Q: What is the starting design, and how does it sit on its target?

A: It is a nanobody against the sulfur carrier protein ThiS from Bacteroidales. Every structure and binding outcome here is computed rather than measured.

Target: MRITINNQPVELSGEYITIAQLMTERGVKSGGTAIALNNRIVRHENWETTKLNEGDSITLISAAFGG

Starting nanobody: QVQLQESGGGLVQAGGSLRLSCAASGHTSSINIAGWFRQAPGKEREFVGAILIRTGDTSYADSVKDRFTISRDNAKNTVYLEMNNLKPEDTAVYYCAALSNYPSNSGGRHALQYWGQGTQVTVSS

Predicted structure:
């Protein structure tokens, strides 16, 4: 499955991957990050139930980014 | 490149209100999401809320939900944080951040996250 994260292409292995799983793999803490999926914000409470699909676009802004 | 400047911080009594501003300059048409973060002494910087610039869609941390409101004025390139019913626990340095997407000369796009310098909010009991 191919998606973009902040305009960078990312290849994911698997057909069922949630936002929560993706953030865990990337080491991103939920308390410091906001996510939009296809130009709609995904609230933290919905990360575990939001499935990623081929061609999805993720925008994330994080306390851990940008120095 | 984008530059961010926060303003509106100060000292306020518990139960009071403040409005913070985050003025953006530079290549502001490339900003797609902006957010507010805060850092209290001895704590990690935490997410407060975010807004999609094009749609106005917002989300908030549970600790500030129903008390804080993010809005935007795209004509002024400014994002606001309205803080109501303030509590001593809201005492922190508040930071504005924005994610900017540029077309790249190499045929791709780049996303860069920018930070403001922060503004102090102090809520006295």
């Amino acid at each position: 499955m191919r998606i973009t994260i902040n305009n960078q292409p990312v290849e994911l292995s698997g057909e069922y991957i949630t936002i929560a799983q993706l953030m865990t793999e990337r080491g991103v803490k939920s308390g410091g990050t906001a996510i939009a999926l296809n130009n709609r914000i995904v609230r933290h409470e919905n990360w575990e139930t939001t499935k990623l699909n081929e061609g999805d676009s993720i925008t994330l802004i994080s306390a851990a980014f940008g120095g | 490149q984008v530059q961010l400047q926060e303003s509106g911080g100060g000292l306020v009594q518990a139960g009071g209100s403040l409005r913070l501003s985050c003025a953006a300059s530079g290549h502001t048409s490339s900003i797609n999401i902006a957010g507010w973060f805060r850092q209290a002494p001895g704590k990690e910087r935490e997410f407060v809320g975010a807004i999609l610039i094009r749609t106005g869609d917002t989300s908030y941390a549970d600790s500030v939900k129903d008390r804080f409101t993010i809005s935007r004025d795209n004509a002024k390139n400014t994002v606001y944080l309205e803080m109501n019913n303030l509590k001593p626990e809201d005492t922190a340095v508040y930071y504005c951040a924005a994610l900017s997407n540029y077309p790249s000369n190499s045929g791709g796009r780049h996303a860069l996250q920018y930070w403001g310098q922060g503004t102090q909010v102090t809520v006295s009991s």

Numbering runs sequentially along each chain, without an antibody scheme. The binder's I33 in CDR1, A97 and Q113 in CDR3, and framework F37 gather around the target's strand residue I61. CDR2 covers the target's I41, while CDR3 reaches its N6 and N7 loop. In the framework, F47 makes a backbone hydrogen bond with the target's G31, and E44 forms a salt bridge with its K29.

Q: The first step is H110->T in CDR3. Is the variant predicted to bind more tightly or more loosely?

A: Neither; it is predicted to bind about as well. H110 has no steady contact, and threonine only grazes the target's N7. The binder's R109 loses a backbone hydrogen bond to the target's Q8, at no apparent cost. The start remains the working design.

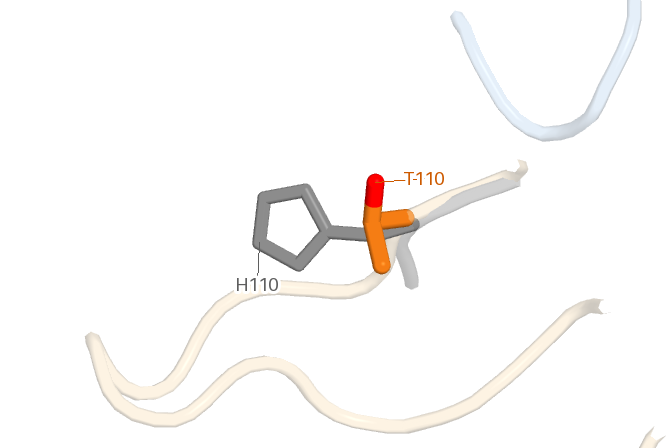
H110->T, with no target residue near enough to draw; close-ups show old side chains in gray, new ones in orange and target residues in blue. Throughout, dashed lines are the polar contacts of just the one model drawn; the description keeps to bonds found in a majority of the models.

Q: Say whether A50->W in CDR2 raises predicted binding.

A: It doesn't; predicted binding falls sharply. Alanine just brushes the target's A34 and I41, whereas tryptophan presses against A34, I35, A36, I41, T59 and I61. But the binder's F37 loses the target's S62 and A63, and F47 loses G32. The large ring probably pushes the framework out of place, so alanine stays.

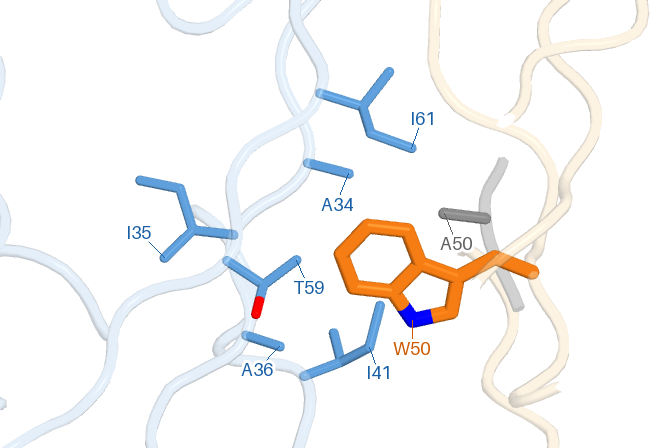
A50->W with target residues A34, I35, A36, I41, T59 and I61.

Q: What are I33->V, A97->L and L99->G together likely to do?

A: Likely diminish predicted binding greatly, and they are dropped. Originally I33 lies against the target's T59 and I61, A97 against I61, and L99 against N6. Trimming two hydrophobic side chains while enlarging another may spoil that fit, but the variant has no reliable modelled pose, and no single mutation can be blamed.

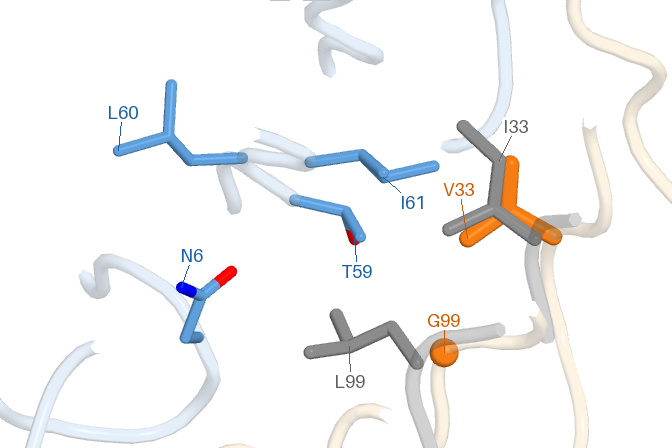
I33->V and L99->G with target residues N6, T59, L60 and I61.

Q: Does L52->V in CDR2 strengthen or weaken the modelled complex?

A: It weakens it in the prediction. Leucine spans the target's A36, N39, R40 and I41, while valine reaches only N39 and I41. Contacts shift elsewhere too, and the binder's T58 loses its backbone hydrogen bond to the target's R43. Valine seems too short for this surface, so leucine stays.

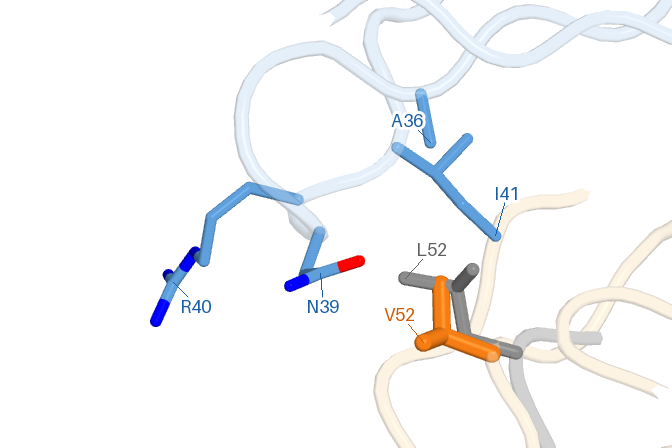
L52->V with target residues A36, N39, R40 and I41.

Q: Would L99->Y, N101->G and H110->F, all in CDR3, be expected to raise or lower binding?

A: Lower it, most likely. Y99 keeps the target's N6, hydrogen bonds to its backbone and reaches T59. G101 still bonds to N7, now through its own backbone, and F110 finds L60 and F65. Meanwhile, the binder's F47, T58 and A97 lose the target's T33, R43 and I61, respectively. Those losses may outweigh the gains, and the set is discarded.

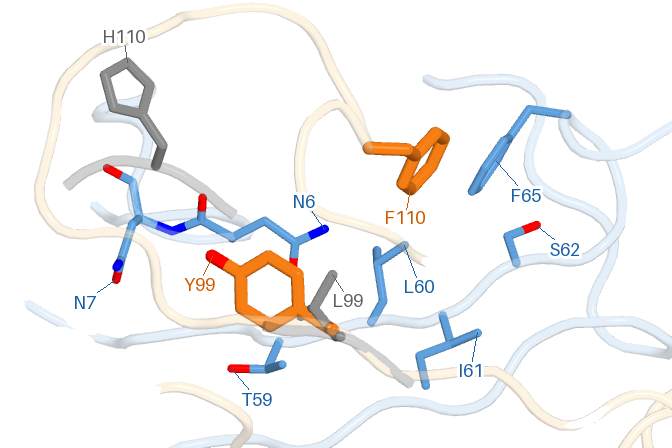
L99->Y and H110->F with target residues including N6, T59, L60 and F65.

Q: Should I expect I33->R, A50->L and T58->N to boost binding?

A: No, expect a steep decline, with no trustworthy pose. I33 had rested on the target's T59 and I61, A50 lay near A34 and I41, and T58 bonded to R43 through its backbone. A charge on a hydrophobic patch or crowding at position 50 could be responsible. None of these is kept.

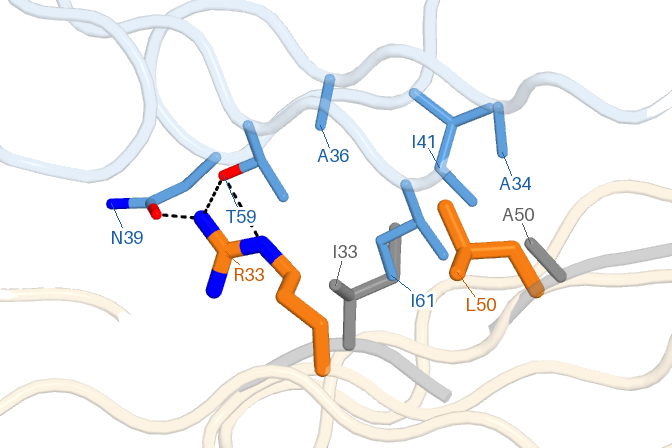
I33->R and A50->L with target residues including A34, I41, T59 and I61.

Q: With N101->D, Y102->V and Q113->D in CDR3, is predicted binding tighter or looser?

A: Much looser, by prediction, and the pose is uncertain. N101 had bonded to the target's N7, and Y102 had no stable contact. Q113 had touched I61 and F65 and bonded to the backbone of S62 and F65, which a shorter, charged aspartate might fail to do. That is only an inference from a combined change. The working design is still the start.

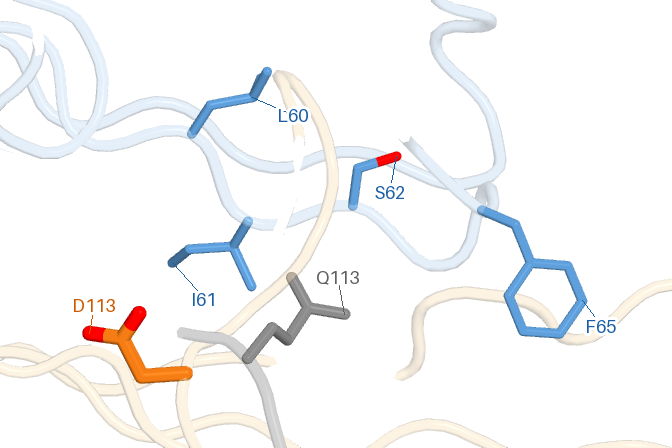
Q113->D with target residues L60, I61, S62 and F65.

Q: Say whether I33->F in CDR1 raises computed binding.

A: It does, according to the prediction. Phenylalanine keeps isoleucine's contacts with the target's T59 and I61 and adds A34, I35, A36 and I41. The binder's L99 and W115 also gain I61, though A97 loses it and T58 loses its bond to R43. Tryptophan at position 50 reached the same largely hydrophobic patch, so position 33 appears to be the better place from which to fill it. F33 joins the working design.

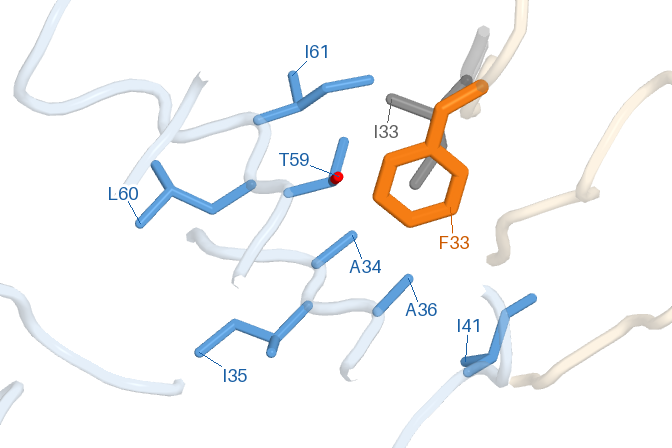
I33->F with target residues including A34, I35, A36, I41, T59 and I61.

Q: What are G35->S, L52->Y and L99->W likely to do?

A: Likely diminish predicted binding severely. In the working design, G35 in CDR1 skims the target's I61, L52 covers A36 and N39 through I41, and L99 meets N6, T59 and I61. Each mutation adds bulk, so crowding is plausible, but there is no dependable pose to confirm it. They are set aside.

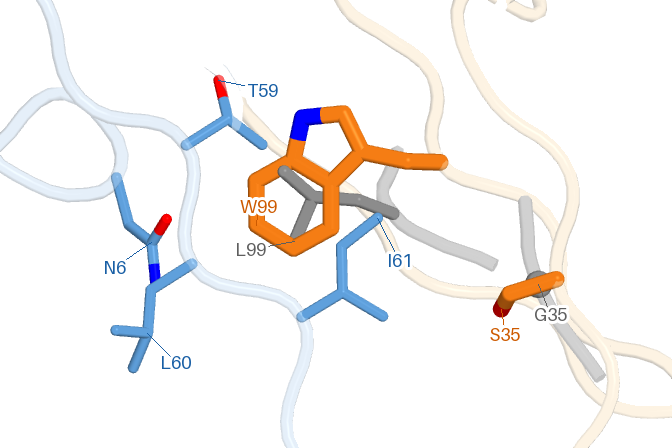
L99->W and G35->S with target residues N6, T59, L60 and I61.

Q: Do L52->F, S59->W and A98->S strengthen or weaken the modelled complex?

A: They are predicted to weaken it greatly, again without a credible pose. L52 and S59 in CDR2 had both rested on the target's I41, and A98 in CDR3 had lightly touched I61. Two aromatic rings may be too much around I41, though neither is tested alone. The working design is unchanged.

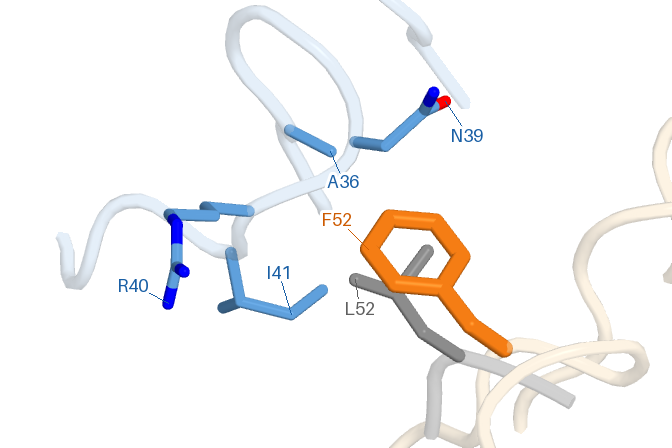
L52->F with target residues A36, N39, R40 and I41.

Q: Relative to the working design, would D57->E, H110->T and L112->I be expected to raise or lower binding?

A: Raise it, most likely. In CDR2, E57 retains aspartate's contact with the target's I41 and its hydrogen bond to that backbone, and the longer side chain adds a salt bridge to R40. T110 only skims N7 and Q8, and position 112 has no steady contact before or after. The salt bridge is a plausible cause, particularly as H110->T alone was neutral earlier, but it is not isolated. All three carry forward.

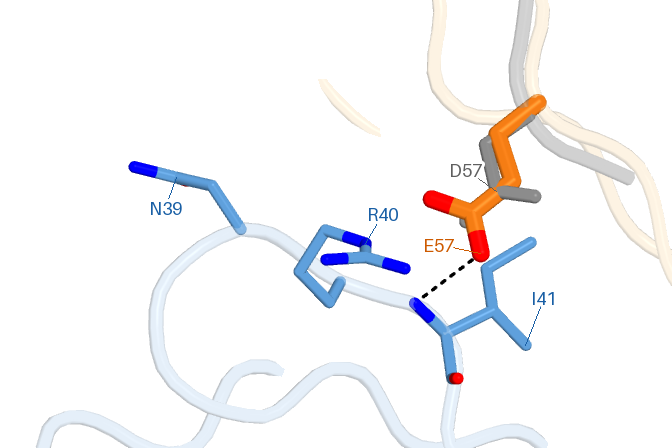
D57->E with target residues N39, R40 and I41.

Q: Should I expect S100->A, N101->D and A111->S in CDR3 to boost binding?

A: Yes, a boost is likely. Where A111 simply touched the target's N6, serine adds hydrogen bonds to the N6 backbone and to N7. D101 preserves the bond to N7, and position 100 still has no lasting contact. A small hydroxyl seems to suit this polar loop, though the credit belongs to the set. All three enter the working design, so N101->D is tolerable here despite its earlier place in a losing combination.

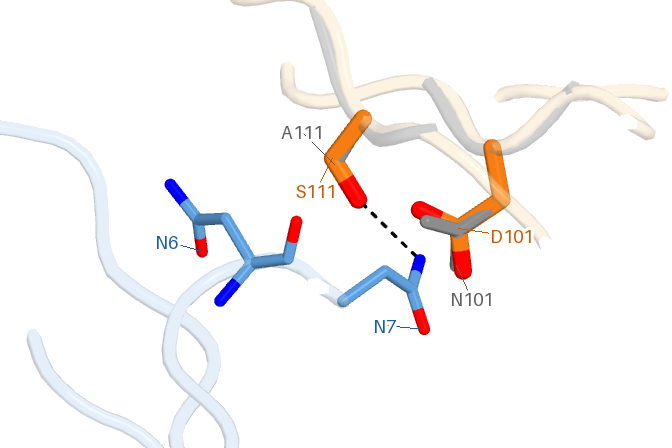
A111->S and N101->D with target residues N6 and N7.

Q: Does S111->Q make computed binding tighter or looser?

A: Looser, in the prediction. Glutamine lies against the target's N6 and N7 but loses serine's hydrogen bonds to both. It is probably too long to place its polar end where the hydroxyl sat. Serine stays.

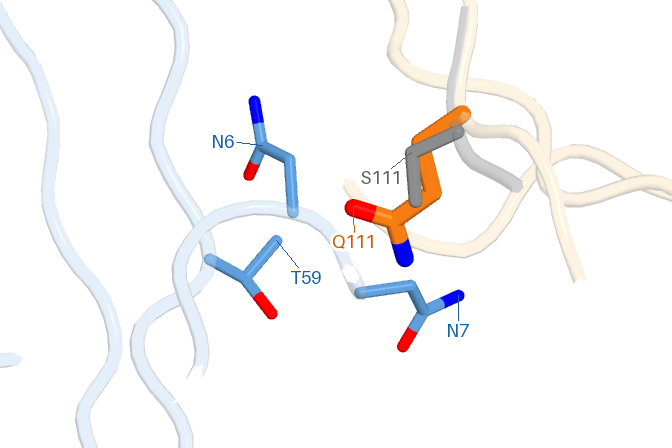
S111->Q with target residues N6, N7 and T59.

Q: Say whether R109->K in CDR3 is expected to raise binding.

A: It isn't; predicted binding is flat. Lysine keeps the positive charge and leans on the target's N7 just as arginine does. R109 is retained.

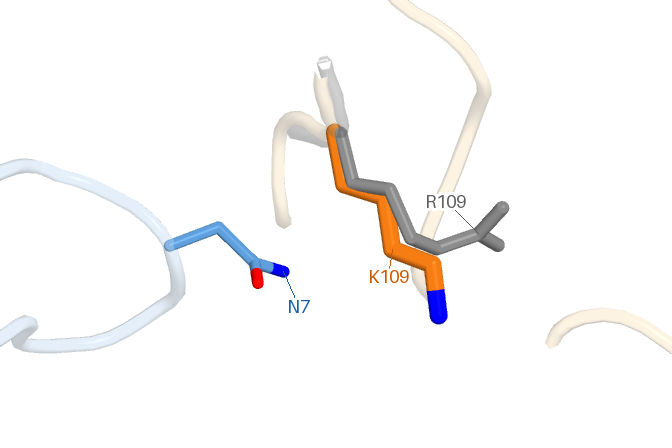
R109->K with target residue N7.

Q: What is T110->V likely to do to predicted binding?

A: Likely nothing. Threonine grazes the target's N7 and Q8, and the similarly shaped valine only N7. The hydroxyl appears dispensable at this edge of the interface. T110 remains.

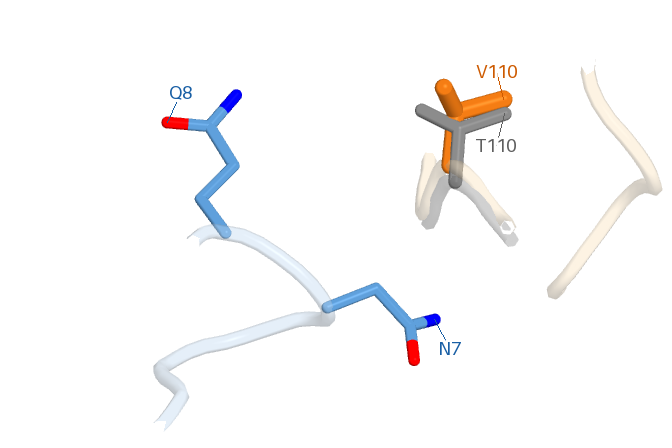
T110->V with target residues N7 and Q8.

Q: Does R109->Y strengthen or weaken the modelled complex?

A: It is predicted to do neither. Tyrosine also rests against the target's N7, which suggests that this contact needs no positive charge. The working design keeps arginine.

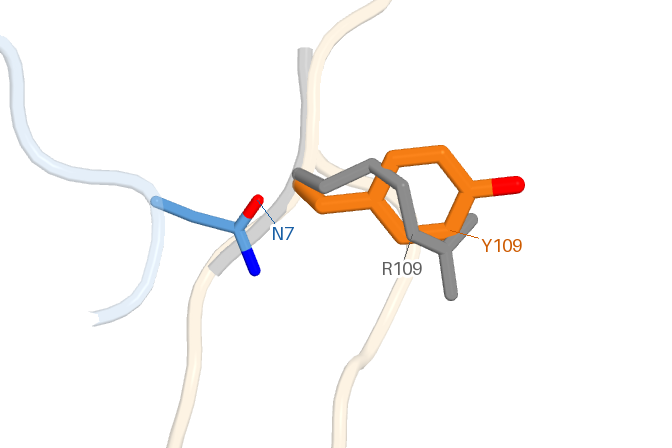
R109->Y with target residue N7.

Q: Which design comes out best overall?

A: The one carrying I33->F, D57->E, S100->A, N101->D, H110->T, A111->S and L112->I. It is predicted to bind far better than the start, with a confidently modelled interface.

Final nanobody: QVQLQESGGGLVQAGGSLRLSCAASGHTSSINFAGWFRQAPGKEREFVGAILIRTGETSYADSVKDRFTISRDNAKNTVYLEMNNLKPEDTAVYYCAALADYPSNSGGRTSIQYWGQGTQVTVSS

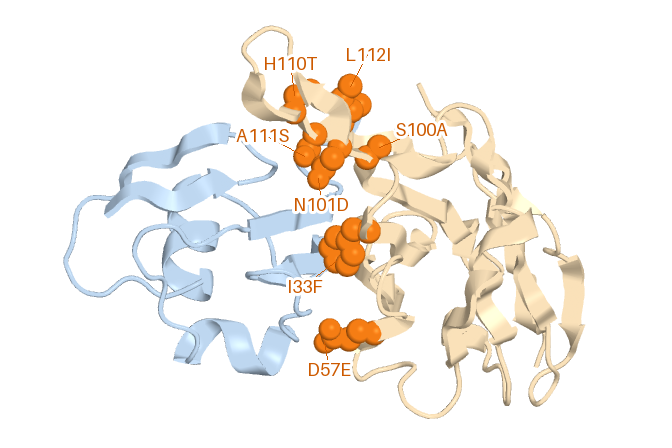
The final complex, with the target in pale blue, the binder in pale orange and side chains that differ from the start as orange spheres.

Q: What does this target want from a binder?

A: The predictions favor hydrophobic cover over the target's A34 to A36, I41, T59 and I61. The binder's F33 supplies much of it, with L52 beside I41 and with F37, L99, Q113 and W115 around I61. Framework contacts from F47 to the target's G31 and from E44 to its K29 persist in the final design.

Around that patch, the favored designs have polar groups with suitable reach: glutamate at binder position 57 for the target's R40, serine at 111 for N6 and N7, and a hydrogen bond partner at 101 for N7. Positions 109 and 110 tolerate the single mutations tried.

The predictions argue against tryptophan at 50, valine at 52 and glutamine at 111. They also disfavor the combinations that put aromatics at 52 or 99, valine or arginine at 33, or aspartate at 113, although those mutations are never judged individually.